User: The target is a bacterial transposase. What is its binding site like?

Model: It is mostly helical, formed by stretches near both ends of the sequence, and mixes hydrophobic side chains with polar and charged ones. All structures and binding effects here are predicted from modelled interfaces, not measured.

User: The target sequence is: MKITRCKLNKKTQRKLVEFFIAEVTARTAADLLGIQPNSAALFYRKIRQVIMYHLDQDAIDVFEGQIELDESYFGGVRKGKRGRGAAGKVAVFGMLKRGGKVYVKIFPDTKTATLMPLITRKIAPDSIVYTDSYRSSYNAIDVSDFSHHRINHSEKFVEDKNHINGVENFWNQAKRVLRKYNGIDRNAFILFIKECEFRFNYGSPKQQLKTLLIWTGI

The starting minibinder, 68 residues long, is: MKFDFSKYNSRDILKIFVFYTQVKAYEGPITEEELEEMFQEFKEYFNMTEKEFQEFKKDFYEFLKKNQ

The two are predicted to dock like this:
């Protein structure tokens, strides 16, 4: 998916991609470029749509090796008039290859029947899988082809490789960013969480710029 | 034709500066001369006072320490 049907010239579009990567607000970007604030905000949303499209295309790859699994709940997301309580929260599943990329997906819940089809499809057999010891939704992993390692958070140290620090680091970064967007519509929320995935996975700002210019067609 | 630095969130301007230093540094370390050229370009473009400019430099070096 490329950015099309945009009245902004290519030079302005390039600058908006740069400002997006720099995490500059759309309002500041609009002021600096002499364009309407809504035009900059719309363009940022188009960048997020392009990101989500290409991340979903890349999601056909199977993870292998040492994989961390976890889920997190994000509050403050609106569903119509409210977003409070368990019914208003968004469940996000995260899967991280150590030394590699994270993959995130929104689910209606984090029950075994919901998660296991993805886990089985996306993770190669005989992979080493690390999960939180208190999550019953991962019990089915114990009877799978994976080497399942549960994390006991009552311990004060990381012991060897038995941890989920990578995916927890991602959650911390995502929650810090998403707290700034209080009241996000559920459909917009997926765009922001996929932006977090992109920033986590695609290296330095130079690499992110190169990738986004290819993906957007700018 | 120049912008007024005081009308912007200084953190957004710093983010833009940091981004361009990171892009430039991707293929090798930025020389001290190159970094100073970038500082002078931003000072002129945003019409920074000398006080604003020195604070901007201080904020950049604090960013570098924090991210080492």
């Amino acid at each position: 998916m490329k950015i099309t049907r945009c009245k902004l010239n290519k030079k302005t579009q390039r600058k908006l991609v740069e400002f997006f990567i720099a995490e500059v607000t759309a309002r500041t970007a609009a002021d600096l470029l002499g364009i309407q604030p809504n035009s900059a905000a719309l363009f940022y949303r188009k960048i997020r749509q392009v990101i989500m499209y290409h991340l979903d295309q890349d999601a056909i790859d199977v993870f292998e090796g040492q994989i961390e699994l976890d889920e997190s709940y994000f509050g403050g997301v609106r569903k119509g008039k409210r977003g409070r309580g368990a019914a208003g929260k968004v469940a996000v599943f995260g899967m991280l290859k150590r030394g590699g990329k994270v993959y995130v997906k929104i689910f209606p819940d984090t029950k075994t029947a919901t998660l296991m089809p993805l886990i089985t499809r996306k993770i190669a057999p005989d992979s080493i899988v690390y999960t939180d010891s208190y999550r019953s939704s991962y019990n089915a992993i114990d009877v799978s082809d994976f080497s399942h390692h549960r994390i006991n958070h009552s311990e004060k140290f990381v012991e060897d490789k038995n941890h989920i620090n990578g995916v927890e680091n991602f959650w911390n970064q995502a929650k810090r960013v998403l707290r700034k967007y209080n009241g996000i519509d559920r459909n917009a929320f997926i765009l922001f969480i996929k932006e977090c995935e992109f920033r986590f996975n695609y290296g330095s700002p130079k690499q992110q710029l190169k990738t986004l210019l290819i993906w957007t067609g700018i | 034709m120049k912008f007024d630095f005081s009308k912007y969130n200084s953190r957004d301007i710093l983010k833009i500066f940091v981004f361009y230093t990171q892009v430039k540094a991707y293929e090798g370390p930025i020389t001290e001369e190159e970094l100073e050229e970038m500082f002078q370009e931003f000072k002129e473009y945003f019409n920074m006072t000398e006080k604003e400019f020195q604070e901007f430099k201080k904020d950049f070096y604090e960013f570098l320490k924090k991210n080492q």

What do the binder substitutions I16F and F19R do?

Model: They are expected to reduce affinity sharply. In the binder's first helix, Ile16 rests against target Phe19 and Val24, while binder Phe19 meets target Glu18, Ile21, Ala22 and Pro205. The candidate has no reliable pose, perhaps because extra bulk and charge suit this largely hydrophobic patch poorly.

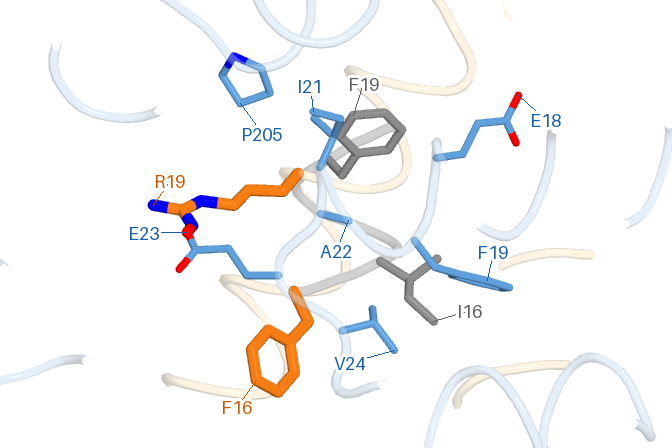
F19R and I16F near target Phe19, Ile21 and Val24, with old side chains gray, new ones orange and target residues blue. Each close-up shows one of several predicted models, with close polar atoms joined by dashes; some don't hold up in repeat predictions, and the text doesn't count them.

User: What about Y8F with F46A?

Model: Expected affinity is greatly reduced. The binder's loop residue Tyr8 lies against target Asp31 and Leu32, and Phe46, in its second helix, also meets Leu32. Losing either the hydroxyl or the large ring could explain why docking becomes uncertain.

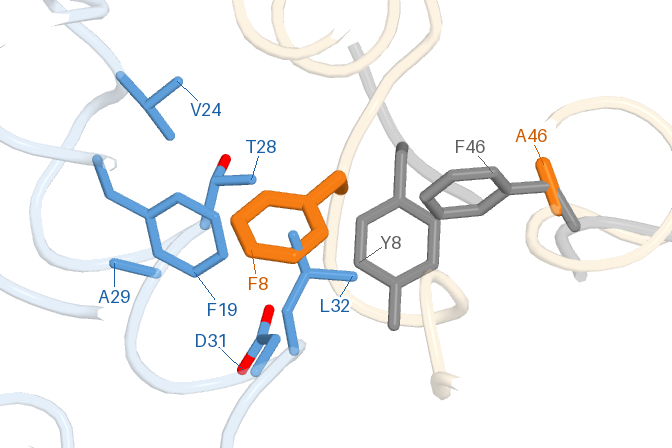
Y8F and F46A, overlaid on the earlier pose, near target Asp31 and Leu32.

User: And F3R, K15R and Y20D?

Model: Affinity is expected to stay about the same, so the start remains the best design so far. Binder Arg3 only grazes target Leu32, where Phe3 packed. Arg15 touches target Glu23 without Lys15's hydrogen bond to its backbone, and Asp20 loses Tyr20's bonds to target Lys15 and Glu18. New hydrogen bonds may compensate, from binder Tyr8 to target Asp31 and from binder Asp12 to the target's Thr25 backbone.

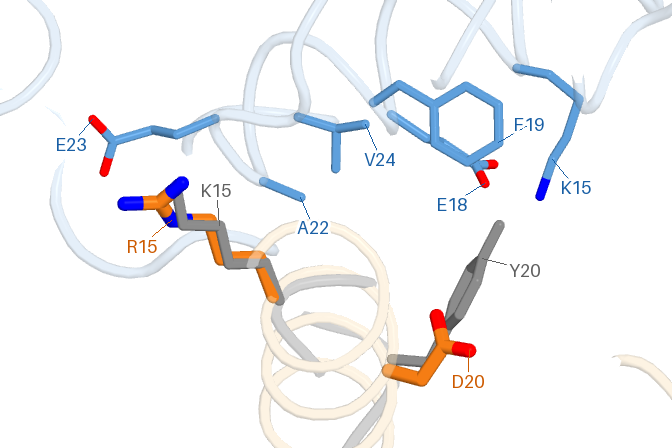
K15R and Y20D near target Lys15, Glu18 and Glu23.

User: How do D12S, K15Y and Y20W fare?

Model: This candidate is expected to reduce affinity severely. Binder Asp12, in the first helix, normally hydrogen-bonds to target Thr25 and Thr28, and the other two replaced residues also make hydrogen bonds. No dependable pose emerges, and the blame cannot be divided.

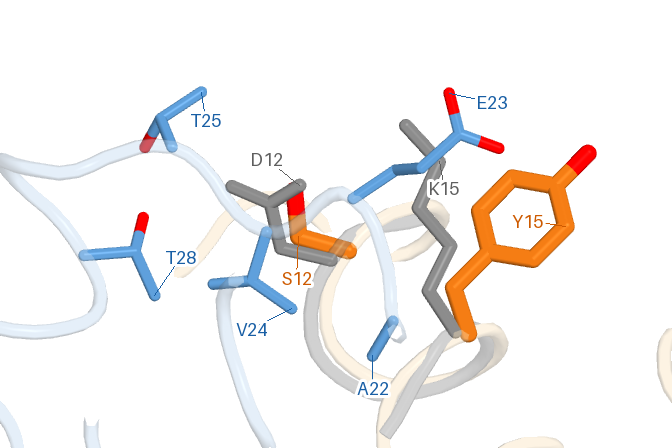
D12S and K15Y, overlaid on the earlier pose, near target Glu23, Thr25 and Thr28.

User: What about F3M, D12E and F46L?

Model: A large reduction in affinity is expected. Glutamate keeps the charge but may be too long for the target threonines, while both phenylalanine rings against target Leu32 disappear. The new contacts are uncertain.

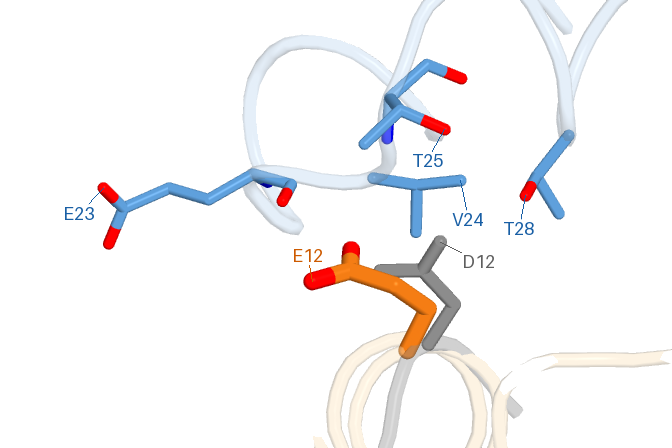
D12E, overlaid on the earlier pose, near target Thr25 and Thr28.

User: And F3Y with Y26N?

Model: The pair is expected to enhance affinity, and both carry forward in the best design so far. Binder Tyr3 keeps the loop's packing on target Leu32 and adds a hydrogen bond to its backbone. Binder Asn26 merely brushes target Lys206, whereas Tyr26 lay along Lys206 and Gln207 and bonded to the latter. The new bond may outweigh that loss, though neither substitution appears alone.

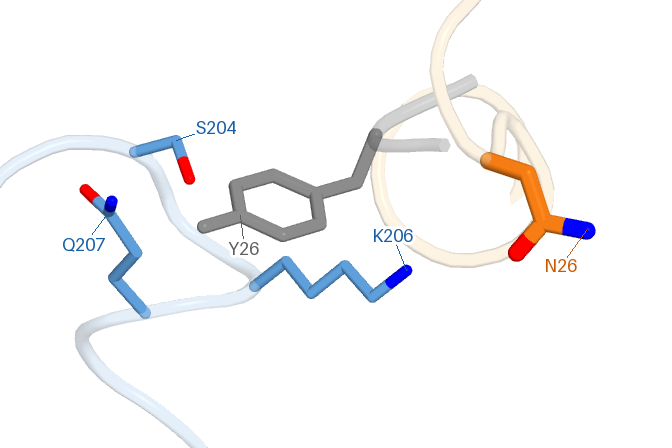
Y26N near target Ser204, Lys206 and Gln207.

User: What do I16V and V23K do to that design?

Model: They are expected to reduce affinity heavily. Valine offers target Phe19 and Val24 less hydrophobic surface, and lysine puts a positive charge where binder Val23 skims target Lys206. Looser packing or repulsion could explain the unsettled pose.

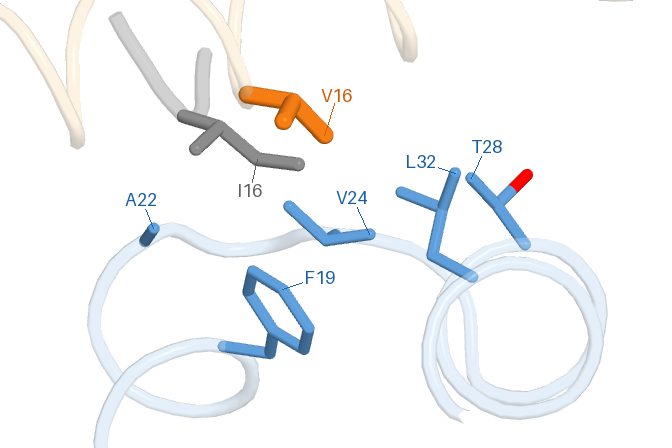
I16V near target Phe19 and Val24.

User: How about F19N and Y20H?

Model: Much reduced affinity is expected. Small, polar asparagine probably cannot replace the ring against target Ile21, Ala22 and Pro205, and histidine may not reach target Lys15 and Glu18. The binder cannot be placed reliably.

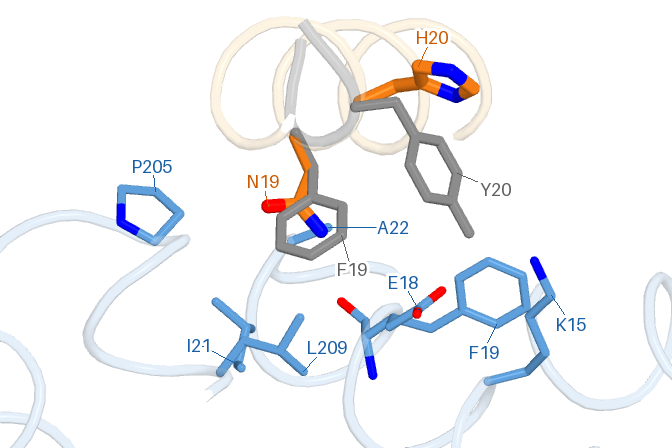
F19N and Y20H, overlaid on the earlier pose, near target Lys15, Glu18 and Pro205.

User: And Y3H, F19Y and N26Y?

Model: Together they are expected to enhance affinity, and all enter the best design so far. Binder Tyr19 keeps phenylalanine's packing and adds a hydrogen bond to target Glu18, which binder Tyr20 stops contacting. Restored Tyr26 lies against target Lys206 and Gln207, while His3 still meets target Leu32 but loses the backbone bond. No single substitution can take the credit.

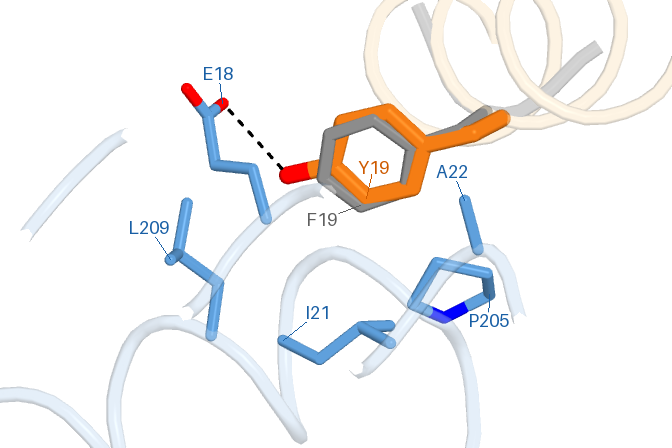
F19Y near target Glu18, Ile21, Ala22 and Pro205.

User: What follows from N9S, D12V and Y26Q?

Model: They are expected to reduce affinity markedly. The binder's loop residue Asn9 only skims target Thr28, but valine cannot make Asp12's side-chain hydrogen bonds, and Gln26 removes the ring beside target Lys206. With no trustworthy pose, losing Asp12 is a plausible but unproven cause.

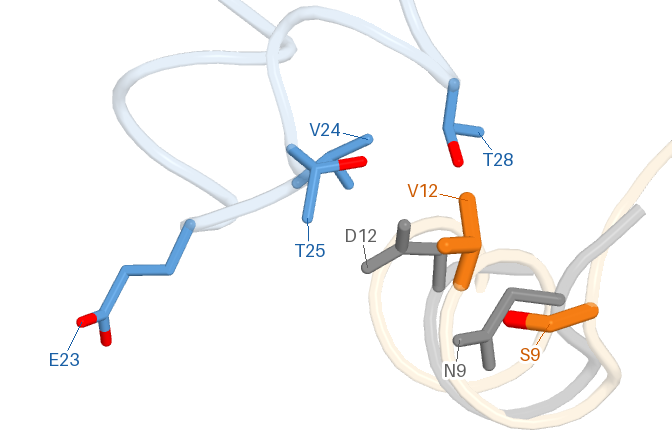
D12V and N9S, overlaid on the earlier pose, near target Thr25 and Thr28.

User: What about Y19D with F46M?

Model: Expected affinity is steeply reduced. Aspartate replaces a packed ring with a negative charge near target Glu18, and methionine replaces the ring against target Leu32. Either might account for the uncertain docking.

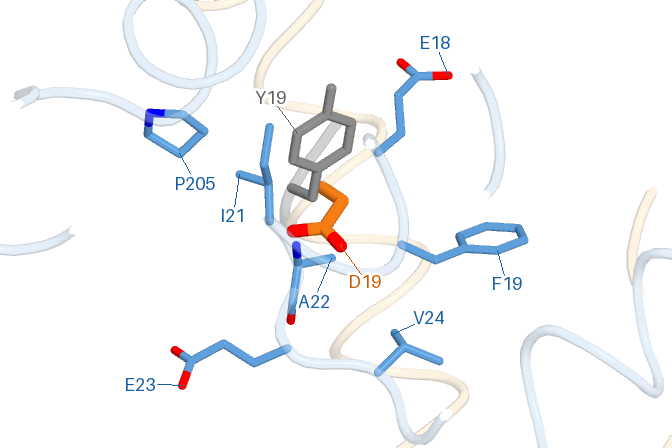
Y19D, overlaid on the earlier pose, near target Glu18, Ala22 and Pro205.

User: And Y19N alone?

Model: It is expected to reduce affinity greatly. This one substitution leaves no convincing pose, suggesting that the interface depends on a ring covering target Glu18, Ile21, Ala22 and Pro205.

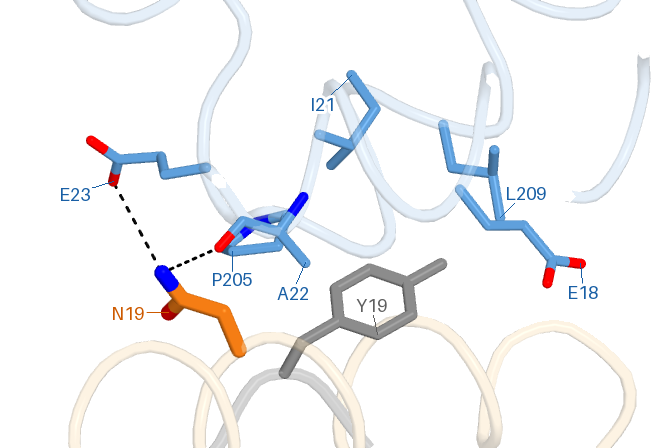
Y19N near target Glu18, Ile21 and Pro205.

User: What does Y8Q do?

Model: A severe reduction in affinity is expected. Glutamine can hydrogen-bond but lacks the flat face that binder Tyr8 lays on target Asp31 and Leu32, which may be why no clear pose forms.

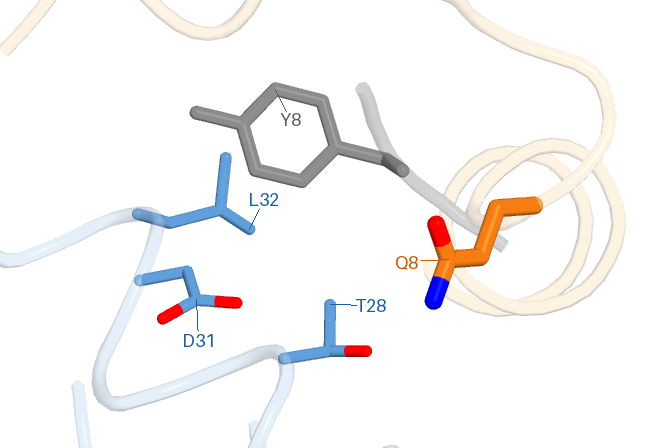
Y8Q, overlaid on the earlier pose, near target Thr28, Asp31 and Leu32.

User: How about K15W?

Model: It is expected to reduce affinity sharply. Binder Lys15 hydrogen-bonds to the backbone of target Glu23, whereas tryptophan's contacts are uncertain. Since arginine is tolerated without that bond in an earlier combination, bulk or lost charge may matter more.

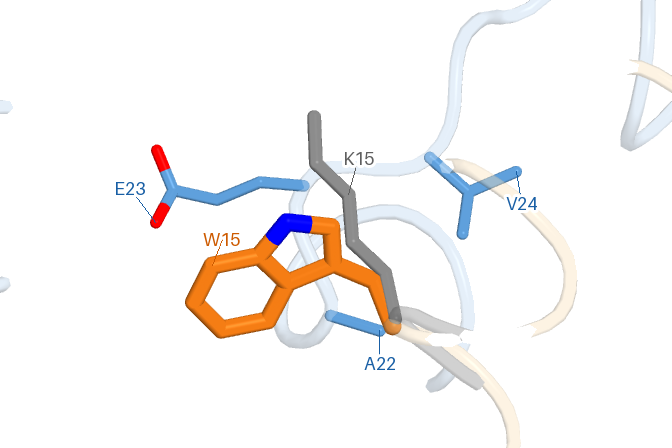
K15W, overlaid on the earlier pose, near target Ala22, Glu23 and Val24.

User: And K15E, I16Y and Y26L?

Model: Far lower affinity is expected. Binder Glu15 might repel target Glu23, Tyr16 might crowd target Phe19 and Val24, and Leu26 offers no ring to target Lys206 and Gln207. No reliable pose distinguishes these possibilities.

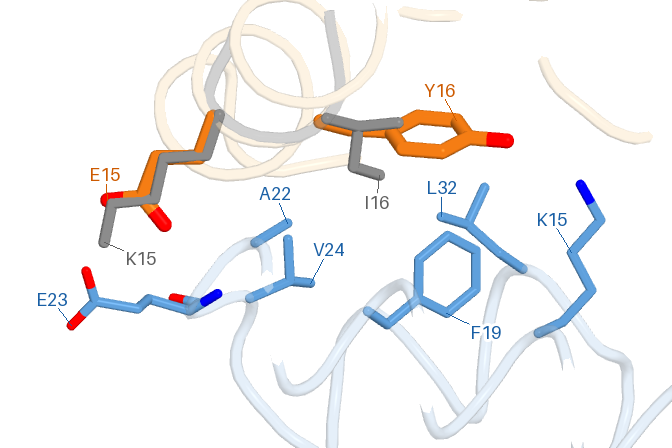
I16Y and K15E, overlaid on the earlier pose, near target Phe19, Glu23 and Val24.

User: What does G28K do?

Model: It is expected to enhance affinity and joins the best design so far. Neither glycine nor lysine at this binder loop position touches the target consistently, so the contacts do not explain the gain.

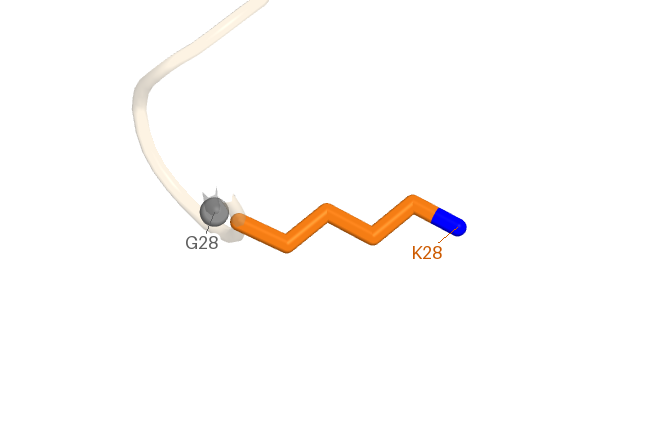
G28K, with no target residue close enough to draw.

User: Which design is best overall?

Model: The one carrying F3H, F19Y and G28K relative to the start. Its predicted affinity is greatly enhanced, and its interface is confidently modelled.

Its sequence is: MKHDFSKYNSRDILKIFVYYTQVKAYEKPITEEELEEMFQEFKEYFNMTEKEFQEFKKDFYEFLKKNQ

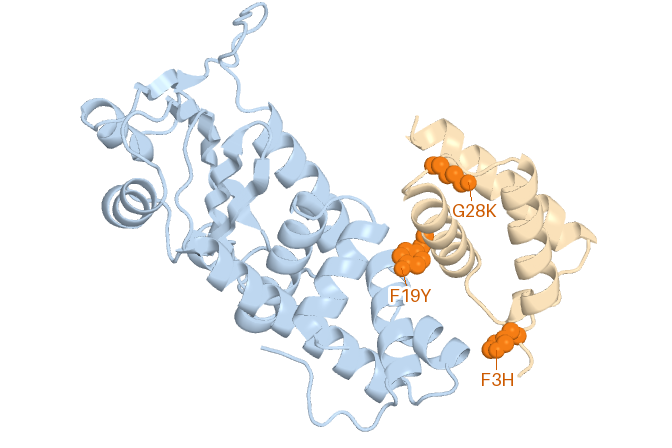
The final complex, with the target pale blue, the binder pale orange and side chains that differ from the start as orange spheres.

User: What does this target want from a binder?

Model: The predictions most clearly favor an aromatic ring at binder position 19, with tyrosine also bonding to target Glu18, and tyrosine at 8 against target Asp31 and Leu32. Position 15 appears to prefer a flexible, positive side chain near target Glu23.

Evidence from combined substitutions supports keeping binder Asp12 for the target threonines, Ile16 for the hydrophobic patch and Phe46 for target Leu32. Binder positions 3, 20 and 26 seem more tolerant, and lysine is favored over glycine at 28. The predictions argue against small polar or charged residues at 19, glutamine at 8, tryptophan at 15 and, less certainly, reshaping 12 or 16.